# Substitutions in an antibody Fv against an ArsR/SmtB family regulator

The target is a transcription factor of the ArsR/SmtB metalloregulator family from Eubacteriales, possibly a single domain of the full protein. The site combines its N-terminal segment, a short strand with the helix and loop leading into it, and the C-terminal helix, where glutamates alternate with hydrophobic side chains.

Target sequence: MKYEKSDLLDKKFKALANPTRREILILLSKKPLNAGEIATKFTISFASISHHLQKLEASKLIISRHIGINIQYSLCISEFEEIYLWIANLI

Starting antibody Fv: VH: QVQLQQSGAELAKPGASVNLSCKASGYTFTRYSMHWVKQRPGQGLEWIGYIFPGLGFISYNQQFKDKATLTADKSSSTAYMQLSRLTYEDSSVYYCARRAPPYYDDNKDYVVWGTGTTVTVSS VL: DVLMTQIPLSLPVSLGDQASISCRSSQNFSDDFRKDYLEWYLQKPGQSPKLLIYKLSTRASGVPDRFSGSGSGTDFTLKISRVEAEDLGVYYCFQALYQPFTFGSGTKLEIK

Folding the sequences together gives this model.
């Protein structure tokens, strides 16, 4: 079942409303990374990083792909364009 | 109607650079991404990268990051691709293609292609 | 890179036949979100490519209803219910989710 556009936009804003998740997005804006690589940039637990990645993925701001046996995360740039266009139409 | 008019054929020597243009009309230039695609003679299609003029965001296929430079001029609604340090393998038709974002709908076609520019690299 | 494998590479048909072109991806596109990034293009001889199908199964503006797209997981199909002479050309599948975005190798539709 496909979610409505507004439901997905709410999830995006909720995902952005956390400083750790915003820092993860900045890291991924430079290149794709796996969860272990991301975790090395923070002092919080790997379990906490995994939880943040799950929230970001549910919002569709990041996507995962299989690279051999590893799971790599990257930004889904097209989904960020939705946020930009929503803001641009306000101002 | 959406139109993408590409610049004319280019003949260049190895080691030179060329600048290809893609002039857009019939839509709001800043609300759509502009993609570039390579097609070697008699072969398939390769995605080079895109620019989103509204954000100034650029993304490249890693194979092309040292070959192609994407820019856009919002005042003239024109996207550009510079190809540098040309080799014979750069001889191709190059297309621009305007793409709508997945959730944005202003009643325009989802993807529209330009007319193509043939680049020939020869000694 | 996500590999898009098309079969067949060449498809000779008679006018009025049904045609079926397959595309297989090296990444799974099974959920409702990912499948929306699958597209089909037709390039007629001497022309630019043209969008036929986007979001897996939605026909682009002006595309006849004899064209249909379907699939799930890693396997996708373009069907033409009744081939006409104007359908001649090379068909490409395309994924626009995982960068670098990638085209299939193409399927040449040839009229016998």
């Amino acid at each position: 079942m496909k979610y409505e556009k507004s439901d997905l936009l709410d999830k995006k804003f909720k995902a952005l409303a956390n400083p750790t998740r915003r820092e993860i997005l900045i890291l991924l804006s430079k290149k794709p990374l796996n969860a272990g690589e991301i975790a090395t940039k923070f002092t919080i637990s790997f379990a906490s990083i995994s939880h943040h990645l799950q929230k970001l993925e549910a919002s569709k701001l990041i996507i995962s792909r299989h690279i051999g046996i590893n799971i790599q995360y990257s930004l889904c740039i097209s989904e960020f364009e939705e946020i930009y266009l929503w803001i641009a139409n306000l101002i | 109607q959406v139109q993408l008019q590409q610049s004319g054929a280019e003949l260049a020597k190895p080691g030179a650079s060329v600048n290809l243009s893609c002039k857009a009309s019939g839509y709001t230039f800043t609300r759509y991404s502009m993609h570039w695609v390579k097609q070697r003679p008699g072969q398939g299609l390769e995605w080079i990268g895109y620019i989103f003029p509204g954000l100034g965001f650029i993304s490249y296929n890693q194979q092309f990051k040292d070959k192609a430079t994407l820019t856009a001029d919002k005042s003239s609604s024109t996207a550009y691709m510079q190809l540098s340090r040309l080799t014979y393998e750069d001889s191709s038709v190059y297309y621009c293609a305007r793409r709508a974002p997945p959730y944005y709908d202003d009643n325009k076609d989802y993807v529209v292609w330009g007319t193509g520019t043939t680049v020939t690299v020869s000694s | 890179d996500v590999l898009m494998t098309q079969i067949p590479l060449s498809l000779p048909v008679s006018l009025g036949d049904q045609a079926s072109i397959s595309c297989r991806s090296s990444q799974n596109f099974s959920d409702d979100f990912r499948k929306d990034y699958l597209e089909w293009y037709l390039q007629k001889p001497g022309q630019s490519p043209k969008l036929l199908i986007y979001k897996l199964s939605t026909r682009a503006s002006g595309v006849p209803d004899r064209f249909s797209g379907s699939g799930s997981g890693t396997d996708f199909t373009l069907k033409i219910s009744r081939v006409e002479a104007e359908d001649l050309g090379v068909y490409y599948c395309f994924q626009a989710l995982y960068q670098p975005f990638t085209f299939g190798s193409g399927t040449k539709l040839e009229i016998k």

Residues are numbered sequentially along each chain, not by an antibody convention. All structures here are computed, as is every gain or loss in binding, and none has been checked by experiment.

At the outset, the heavy-chain loops lie over the target's C-terminal helix, from Ile77 to Asn89, while the light-chain loops meet the strand from Ile63 to His66 and its surroundings. Both chains also reach the N-terminus. Each design is built on the best one so far, the incumbent, and is compared with it.

## Design 1

Heavy-chain Tyr104Trp / light-chain Arg34His underperforms the starting Fv in silico. In CDR-H3, the larger indole keeps the tyrosine's contact with target Leu85 and also reaches Met1. In CDR-L1, arginine forms a salt bridge with target Glu57 and a hydrogen bond to the Ser64 backbone, whereas the shorter, mostly neutral histidine holds on to nothing. Neighboring light-chain Phe33 also loses target Ile63. Either substitution could be responsible, and neither is kept.

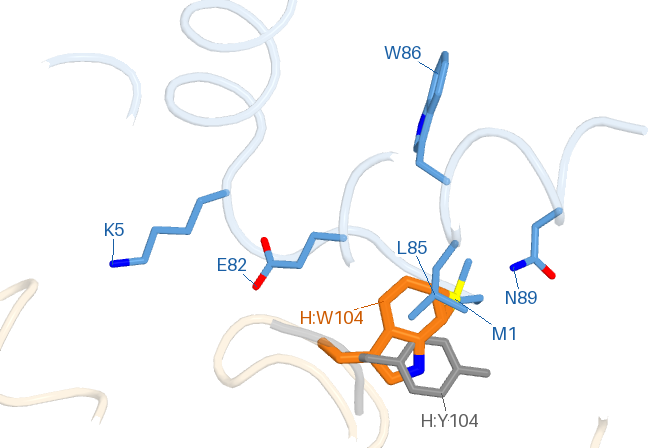
Heavy-chain Tyr104Trp, with the old side chain in gray, the new one in orange and target residues including Met1, Glu82 and Leu85 in blue. Only one of the repeated predictions is pictured each time, with dashes for its possible hydrogen bonds; a bond that most other predictions lack is treated as absent in the text.

## Design 2

Heavy-chain Gly56Asp/Phe57His leaves predicted binding essentially unchanged. Both positions lie in CDR-H2, at the rim of the interface. Residue 56 has no lasting target contact before or after, and either ring at 57 only grazes target Ile77, which may explain the tolerance for polar replacements. CDR-H3 picks up backbone hydrogen bonds to target Lys2 and Glu4 without net benefit. The starting Fv remains the incumbent.

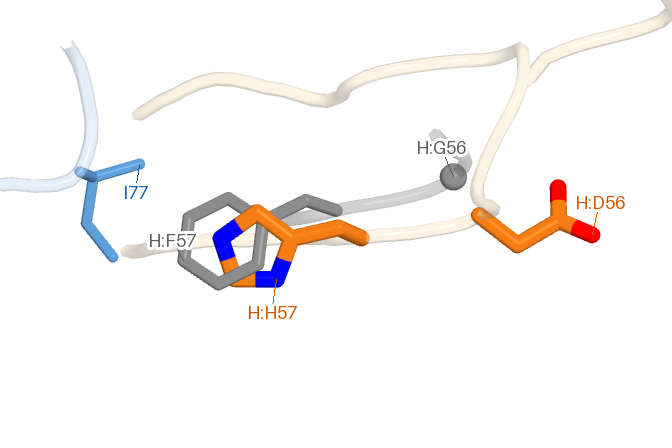
Heavy-chain Gly56Asp/Phe57His beside target Ile77.

## Design 3

Light-chain Phe33Ile is predicted to diminish binding. The CDR-L1 phenylalanine rests against target Lys60, Ile63 and Glu79. Isoleucine is also hydrophobic, but shorter and branched near the backbone, so it plausibly cannot span the same surface. The model settles on no reliable arrangement for this variant, which leaves that explanation tentative. Phe33 stays.

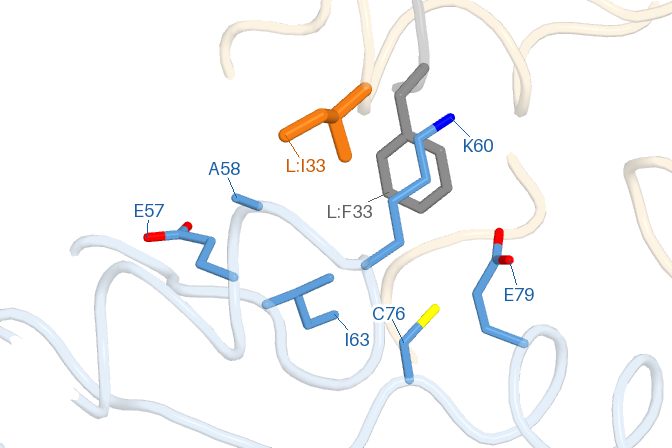
Light-chain Phe33Ile among target residues including Lys60, Ile63 and Glu79.

## Design 4

For heavy-chain Arg31Leu / light-chain Arg34Val, the predicted effect is neutral. In CDR-H1, leucine gives up the arginine's hydrogen bond to target Asn89, keeps Leu85 and adds Tyr84, a reasonable match for this hydrophobic stretch of helix. Valine at light-chain 34 loses the links to target Glu57 and Ser64, while light-chain Asp32 and Asp36 now engage target Lys60.

The Glu57 salt bridge therefore looks dispensable, at least with these compensations, and its loss need not be what hurt design 1. The incumbent is retained.

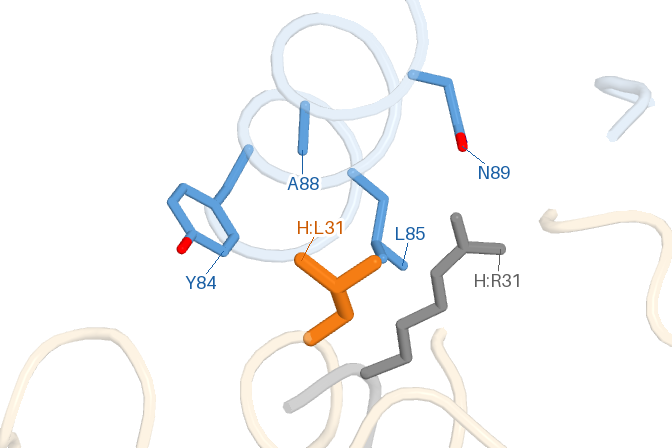
Heavy-chain Arg31Leu near target Tyr84, Leu85, Ala88 and Asn89.

## Design 5

The predicted effect of heavy-chain Phe52Met is negative. Both side chains at this CDR-H2 position lie against target Glu81 and Tyr84, so the contacts alone do not explain the decline. A flat, rigid ring may fit this face of the helix better than a flexible methionine, which has more freedom to lose on binding. The phenylalanine is kept.

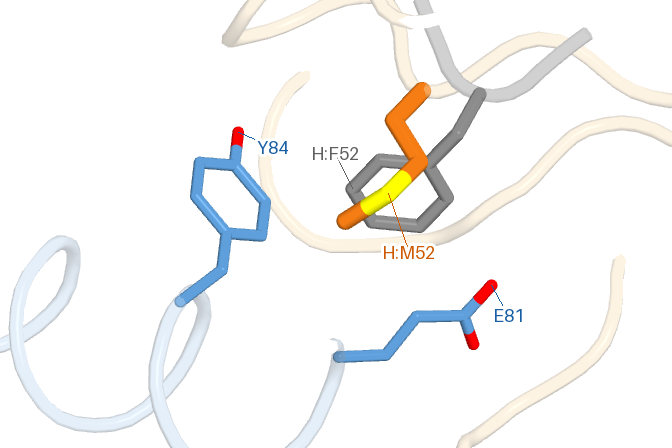
Heavy-chain Phe52Met with target Glu81 and Tyr84.

## Design 6

Heavy-chain Thr30Asp/Tyr110Arg outperforms the incumbent in silico. Neither position does much directly: residue 30 in CDR-H1 brushes target Tyr84 before and after, and residue 110 in CDR-H3 stays clear of the target.

The gains appear elsewhere in the heavy chain, where Phe52 reaches target Leu85, Tyr103 forms a backbone-to-backbone hydrogen bond with Glu4, and Tyr104 meets Lys2. A change in how the loops sit is a possible cause, but the benefit cannot be assigned to either substitution. Both are carried forward in the new incumbent.

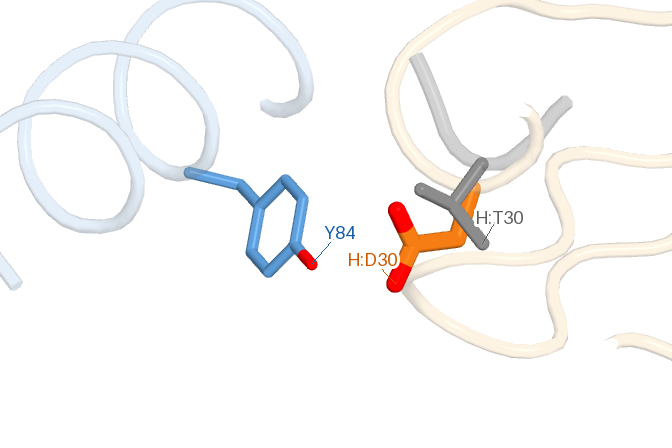
Heavy-chain Thr30Asp next to target Tyr84.

## Design 7

Heavy-chain Tyr104Trp / light-chain Tyr98Thr underperforms by a wide margin in silico. In the incumbent, Tyr104 sits among target Met1, Lys2, Tyr3, Glu82 and Leu85 and hydrogen-bonds to the Trp86 backbone. Tryptophan keeps most of these neighbors and adds Asn89, but hydrogen-bonds to Glu82 instead.

The change in CDR-L3 is starker. Tyr98 covers target Ile63 and Arg65 and hydrogen-bonds to the Ser64 backbone, whereas the small threonine scarcely reaches the strand. Light-chain Gln27 also loses its bond to the backbone of target His66. A loosened grip on the strand is a likely contributor, although Trp104 has now appeared in two weaker designs and may share the blame. Both are dropped.

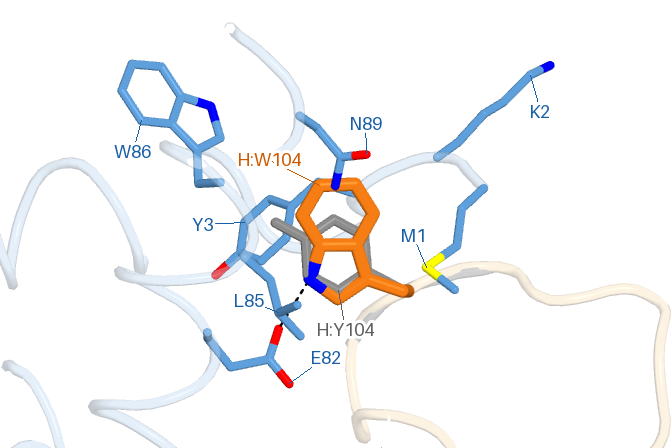
Heavy-chain Tyr104Trp with target residues including Met1, Tyr3, Glu82, Leu85 and Trp86.

## Design 8

Heavy-chain Tyr104Phe performs on a par with the incumbent in silico. Removing the hydroxyl eliminates the hydrogen bond to the backbone of target Trp86, but the ring now touches that residue and keeps Met1, Tyr3, Glu82 and Leu85. Heavy-chain Phe52 and Tyr103 shed some contacts at no evident cost. The ring thus seems to matter more than its hydroxyl. With nothing gained, tyrosine stays.

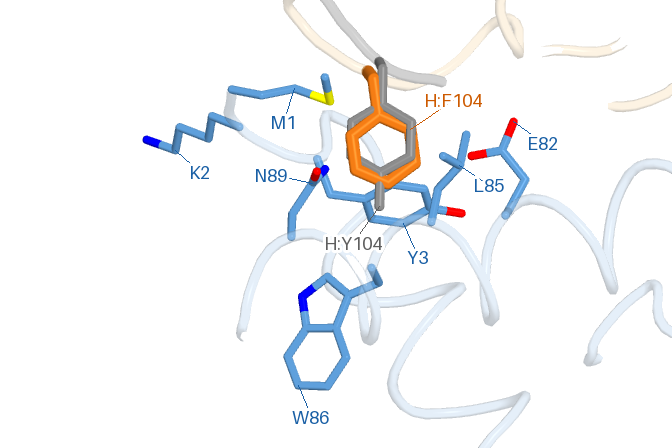
Heavy-chain Tyr104Phe with target residues including Met1, Tyr3, Leu85 and Trp86.

## Design 9

Heavy-chain Pro101Leu / light-chain Leu97Phe is predicted to weaken binding. The CDR-H3 proline contacts target Met1 and Leu85; leucine keeps Leu85 but leaves Met1 for Ser78, Glu81 and Glu82. In CDR-L3, phenylalanine meets target Ile63 just as leucine does.

Although the light chain gains contacts with target Cys76 and Ser78, heavy-chain Arg31 loses Ala88 and Asn89, and heavy-chain Tyr103 loses its backbone bond to Glu4. Proline may help shape CDR-H3, and leucine is a poor partner for carboxylates, but the light-chain substitution could also contribute. The incumbent stands.

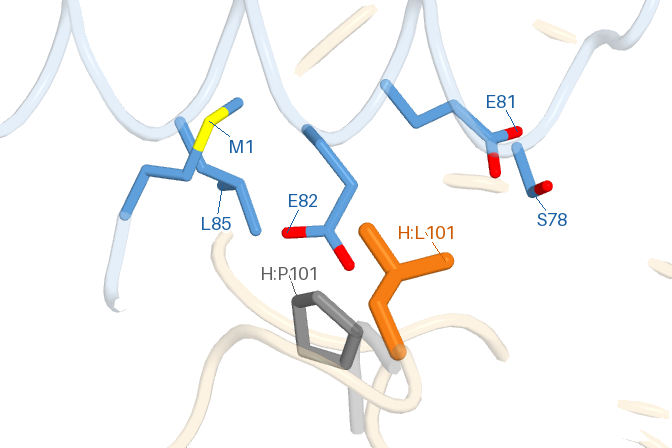
Heavy-chain Pro101Leu with target Met1, Ser78, Glu81, Glu82 and Leu85.

## Design 10

Heavy-chain Phe57His/Asp105Glu makes no appreciable difference to predicted binding. Histidine preserves the contact with target Ile77, echoing the tolerance seen in design 2. In CDR-H3, Asp105 forms a backbone hydrogen bond with target Lys2 but sits close to the like-charged Glu4. Glutamate keeps only a contact with Lys2, and heavy-chain Tyr103 loses its backbone bond to Glu4. Relief of repulsion may offset the lost hydrogen bonds. Neither substitution is adopted.

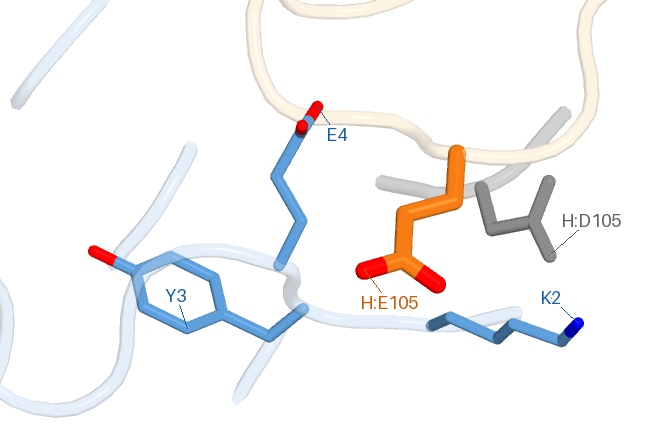
Heavy-chain Asp105Glu beside target Lys2, Tyr3 and Glu4.

## Design 11

Light-chain Asp36Arg is predicted to boost binding. Reversing the charge at this CDR-L1 position exchanges a salt bridge with target Lys5 for one with Glu4. The improvement comes even though heavy-chain Tyr50 loses its hydrogen bond to target Glu81 and heavy-chain Tyr103 loses Tyr3 and Lys5.

Here the credit belongs to a single substitution. A long, positive side chain probably suits the acidic surroundings better, since the antibody also faces target Glu79, Glu81 and Glu82. Arg36 joins the incumbent.

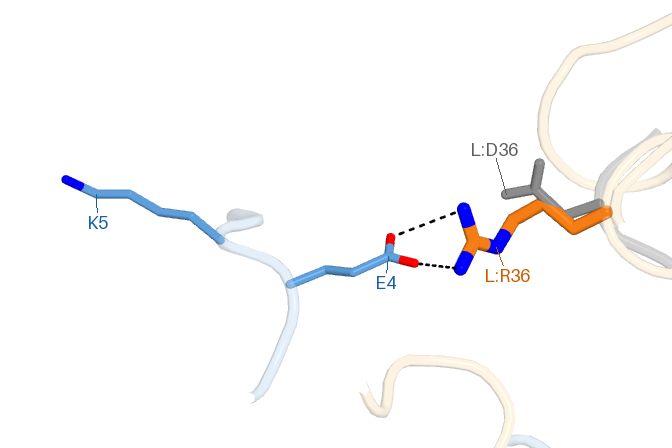
Light-chain Asp36Arg with target Glu4 and Lys5.

## Design 12

The predicted effect of light-chain Lys55Tyr/Gln99Glu is positive. In CDR-L2, tyrosine abandons the lysine's salt bridge with target Glu4 and makes no stable contact of its own. In CDR-L3, Gln99 only skims target Ile77, whereas Glu99 hydrogen-bonds through its backbone to Arg65, restoring a link present in the starting Fv. A negative charge near that arginine may help, though no salt bridge is seen.

Heavy-chain Tyr32 and Pro101 gain target Met1, and heavy-chain Tyr103 gains Ser6. Light-chain Arg36 loses its bridge to Glu4, suggesting that this particular pairing is not essential. The two substitutions cannot be separated, and both go forward.

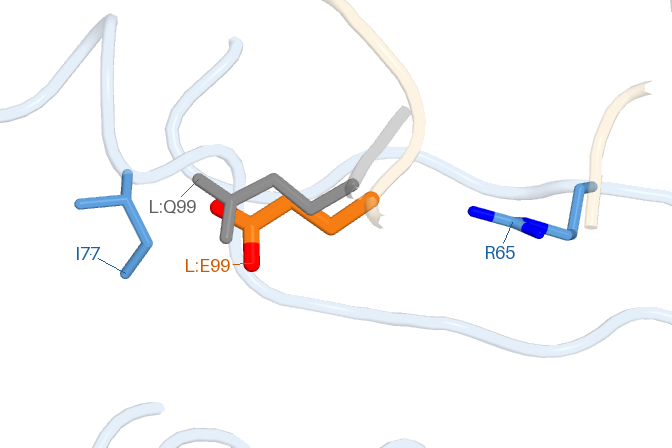
Light-chain Gln99Glu near target Arg65 and Ile77.

## Design 13

Heavy-chain Phe52Asn/Pro101Trp underperforms in silico. Asparagine replaces the ring's contacts with target Glu81 and Tyr84 by a hydrogen bond to Glu81. Tryptophan keeps Met1 and Leu85 and extends to Tyr3 and Glu82, but heavy-chain Tyr32 loses Met1 and heavy-chain Tyr103 loses its backbone bond to Glu4.

The result fits both the preference for phenylalanine in design 5 and the possible structural role of proline in design 9, without telling them apart. The incumbent is unchanged.

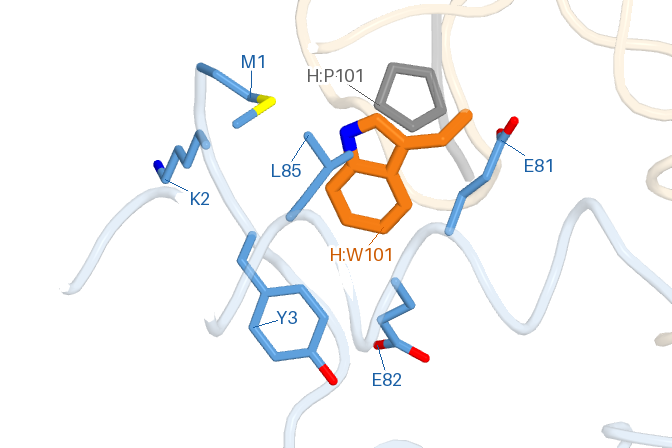
Heavy-chain Pro101Trp with target residues including Met1, Tyr3, Glu82 and Leu85.

## Design 14

Heavy-chain Tyr103Trp / light-chain Glu99Tyr is predicted to diminish binding sharply. Tyr103 ties the two ends of the target together, bonding backbone-to-backbone with Glu4, touching Ser6, Leu8 and Glu82, and hydrogen-bonding to Glu79. Tryptophan makes neither bond and lies against Tyr3, Ser78, Glu79, Glu81 and Glu82. Heavy-chain Pro101 and Pro102 lose their contacts too, as though the bulkier ring displaces the loop.

Meanwhile, light-chain Tyr99 trades the backbone bond to target Arg65 for contact with Ile77. With both chains disturbed, the loss cannot be apportioned, and both substitutions are discarded.

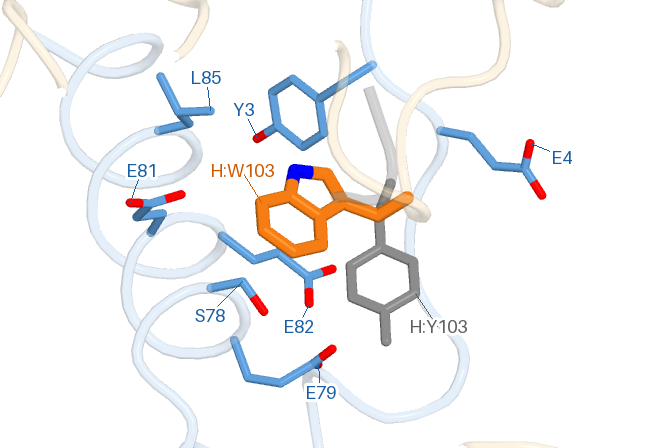
Heavy-chain Tyr103Trp with target residues including Tyr3, Glu4, Glu79 and Glu82.

## Design 15

With heavy-chain Tyr32Gly/Tyr50Leu, predicted binding holds about level. In CDR-H1, glycine gives up the ring's contact with target Met1 and forms a backbone hydrogen bond to Glu81. In CDR-H2, Tyr50 is by now only lightly engaged with target Ile77, Ser78 and Glu81, and leucine loses even that. Heavy-chain Phe52 exchanges target Tyr84 for Ile77, and light-chain Phe33 loses Ile63. These two tyrosines appear replaceable as a pair, but the incumbent is kept.

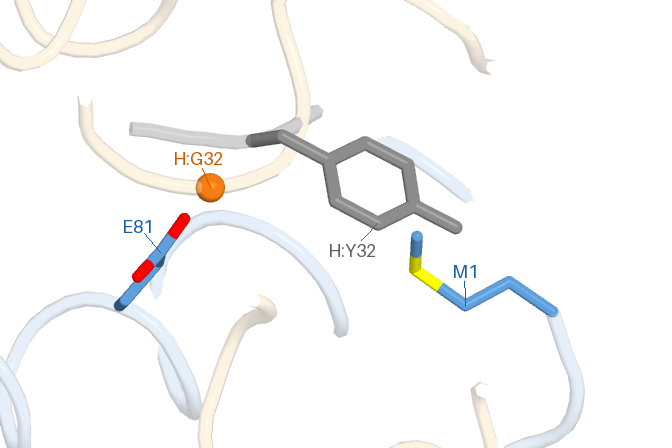
Heavy-chain Tyr32Gly near target Met1 and Glu81.

## The final Fv

The best overall is design 12, which carries heavy-chain Thr30Asp/Tyr110Arg and light-chain Asp36Arg/Lys55Tyr/Gln99Glu. It far outperforms the starting Fv in silico, and its interface is modelled with confidence. Of the substituted residues, only Glu99 holds a steady target contact, so much of the predicted gain seems indirect.

Final sequence: VH: QVQLQQSGAELAKPGASVNLSCKASGYTFDRYSMHWVKQRPGQGLEWIGYIFPGLGFISYNQQFKDKATLTADKSSSTAYMQLSRLTYEDSSVYYCARRAPPYYDDNKDRVVWGTGTTVTVSS VL: DVLMTQIPLSLPVSLGDQASISCRSSQNFSDDFRKRYLEWYLQKPGQSPKLLIYYLSTRASGVPDRFSGSGSGTDFTLKISRVEAEDLGVYYCFQALYEPFTFGSGTKLEIK

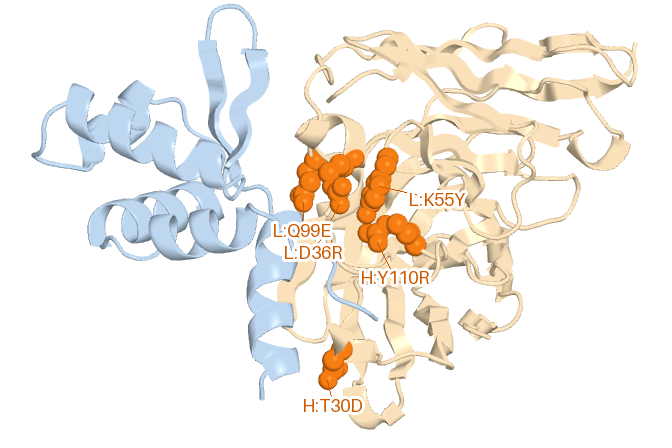
The final complex, with the target in pale blue, the antibody in pale orange and the side chains that differ from the start as orange spheres.

## What the target wants from a binder

On the target's C-terminal helix and N-terminal segment, the predictions favor phenylalanine at heavy-chain 52 against Glu81 and Tyr84, and tyrosine or phenylalanine at heavy-chain 104 against Met1, Tyr3 and Leu85. They also support keeping heavy-chain Pro101 and Tyr103, the latter placed to hydrogen-bond with target Glu79.

Around the target's strand, they favor phenylalanine at light-chain 33 over Lys60, Ile63 and Glu79, and tyrosine at light-chain 98 over Ile63 and Arg65. Arginine is preferred to aspartate at light-chain 36. Glutamate at light-chain 99 belongs to the best combination, though its gain comes paired with light-chain Tyr55, just as heavy-chain Asp30 and Arg110 help as a pair. Heavy-chain 31, 32, 50, 56, 57 and 105 appear more forgiving.

The predictions argue against replacing the rings at heavy-chain 52 and light-chain 33 or 98 with smaller or more flexible side chains. They also discourage extra bulk in CDR-H3: every design with tryptophan at heavy-chain 101, 103 or 104 underperforms, although each carries a second substitution. At this site, touching more target residues does not by itself improve predicted binding.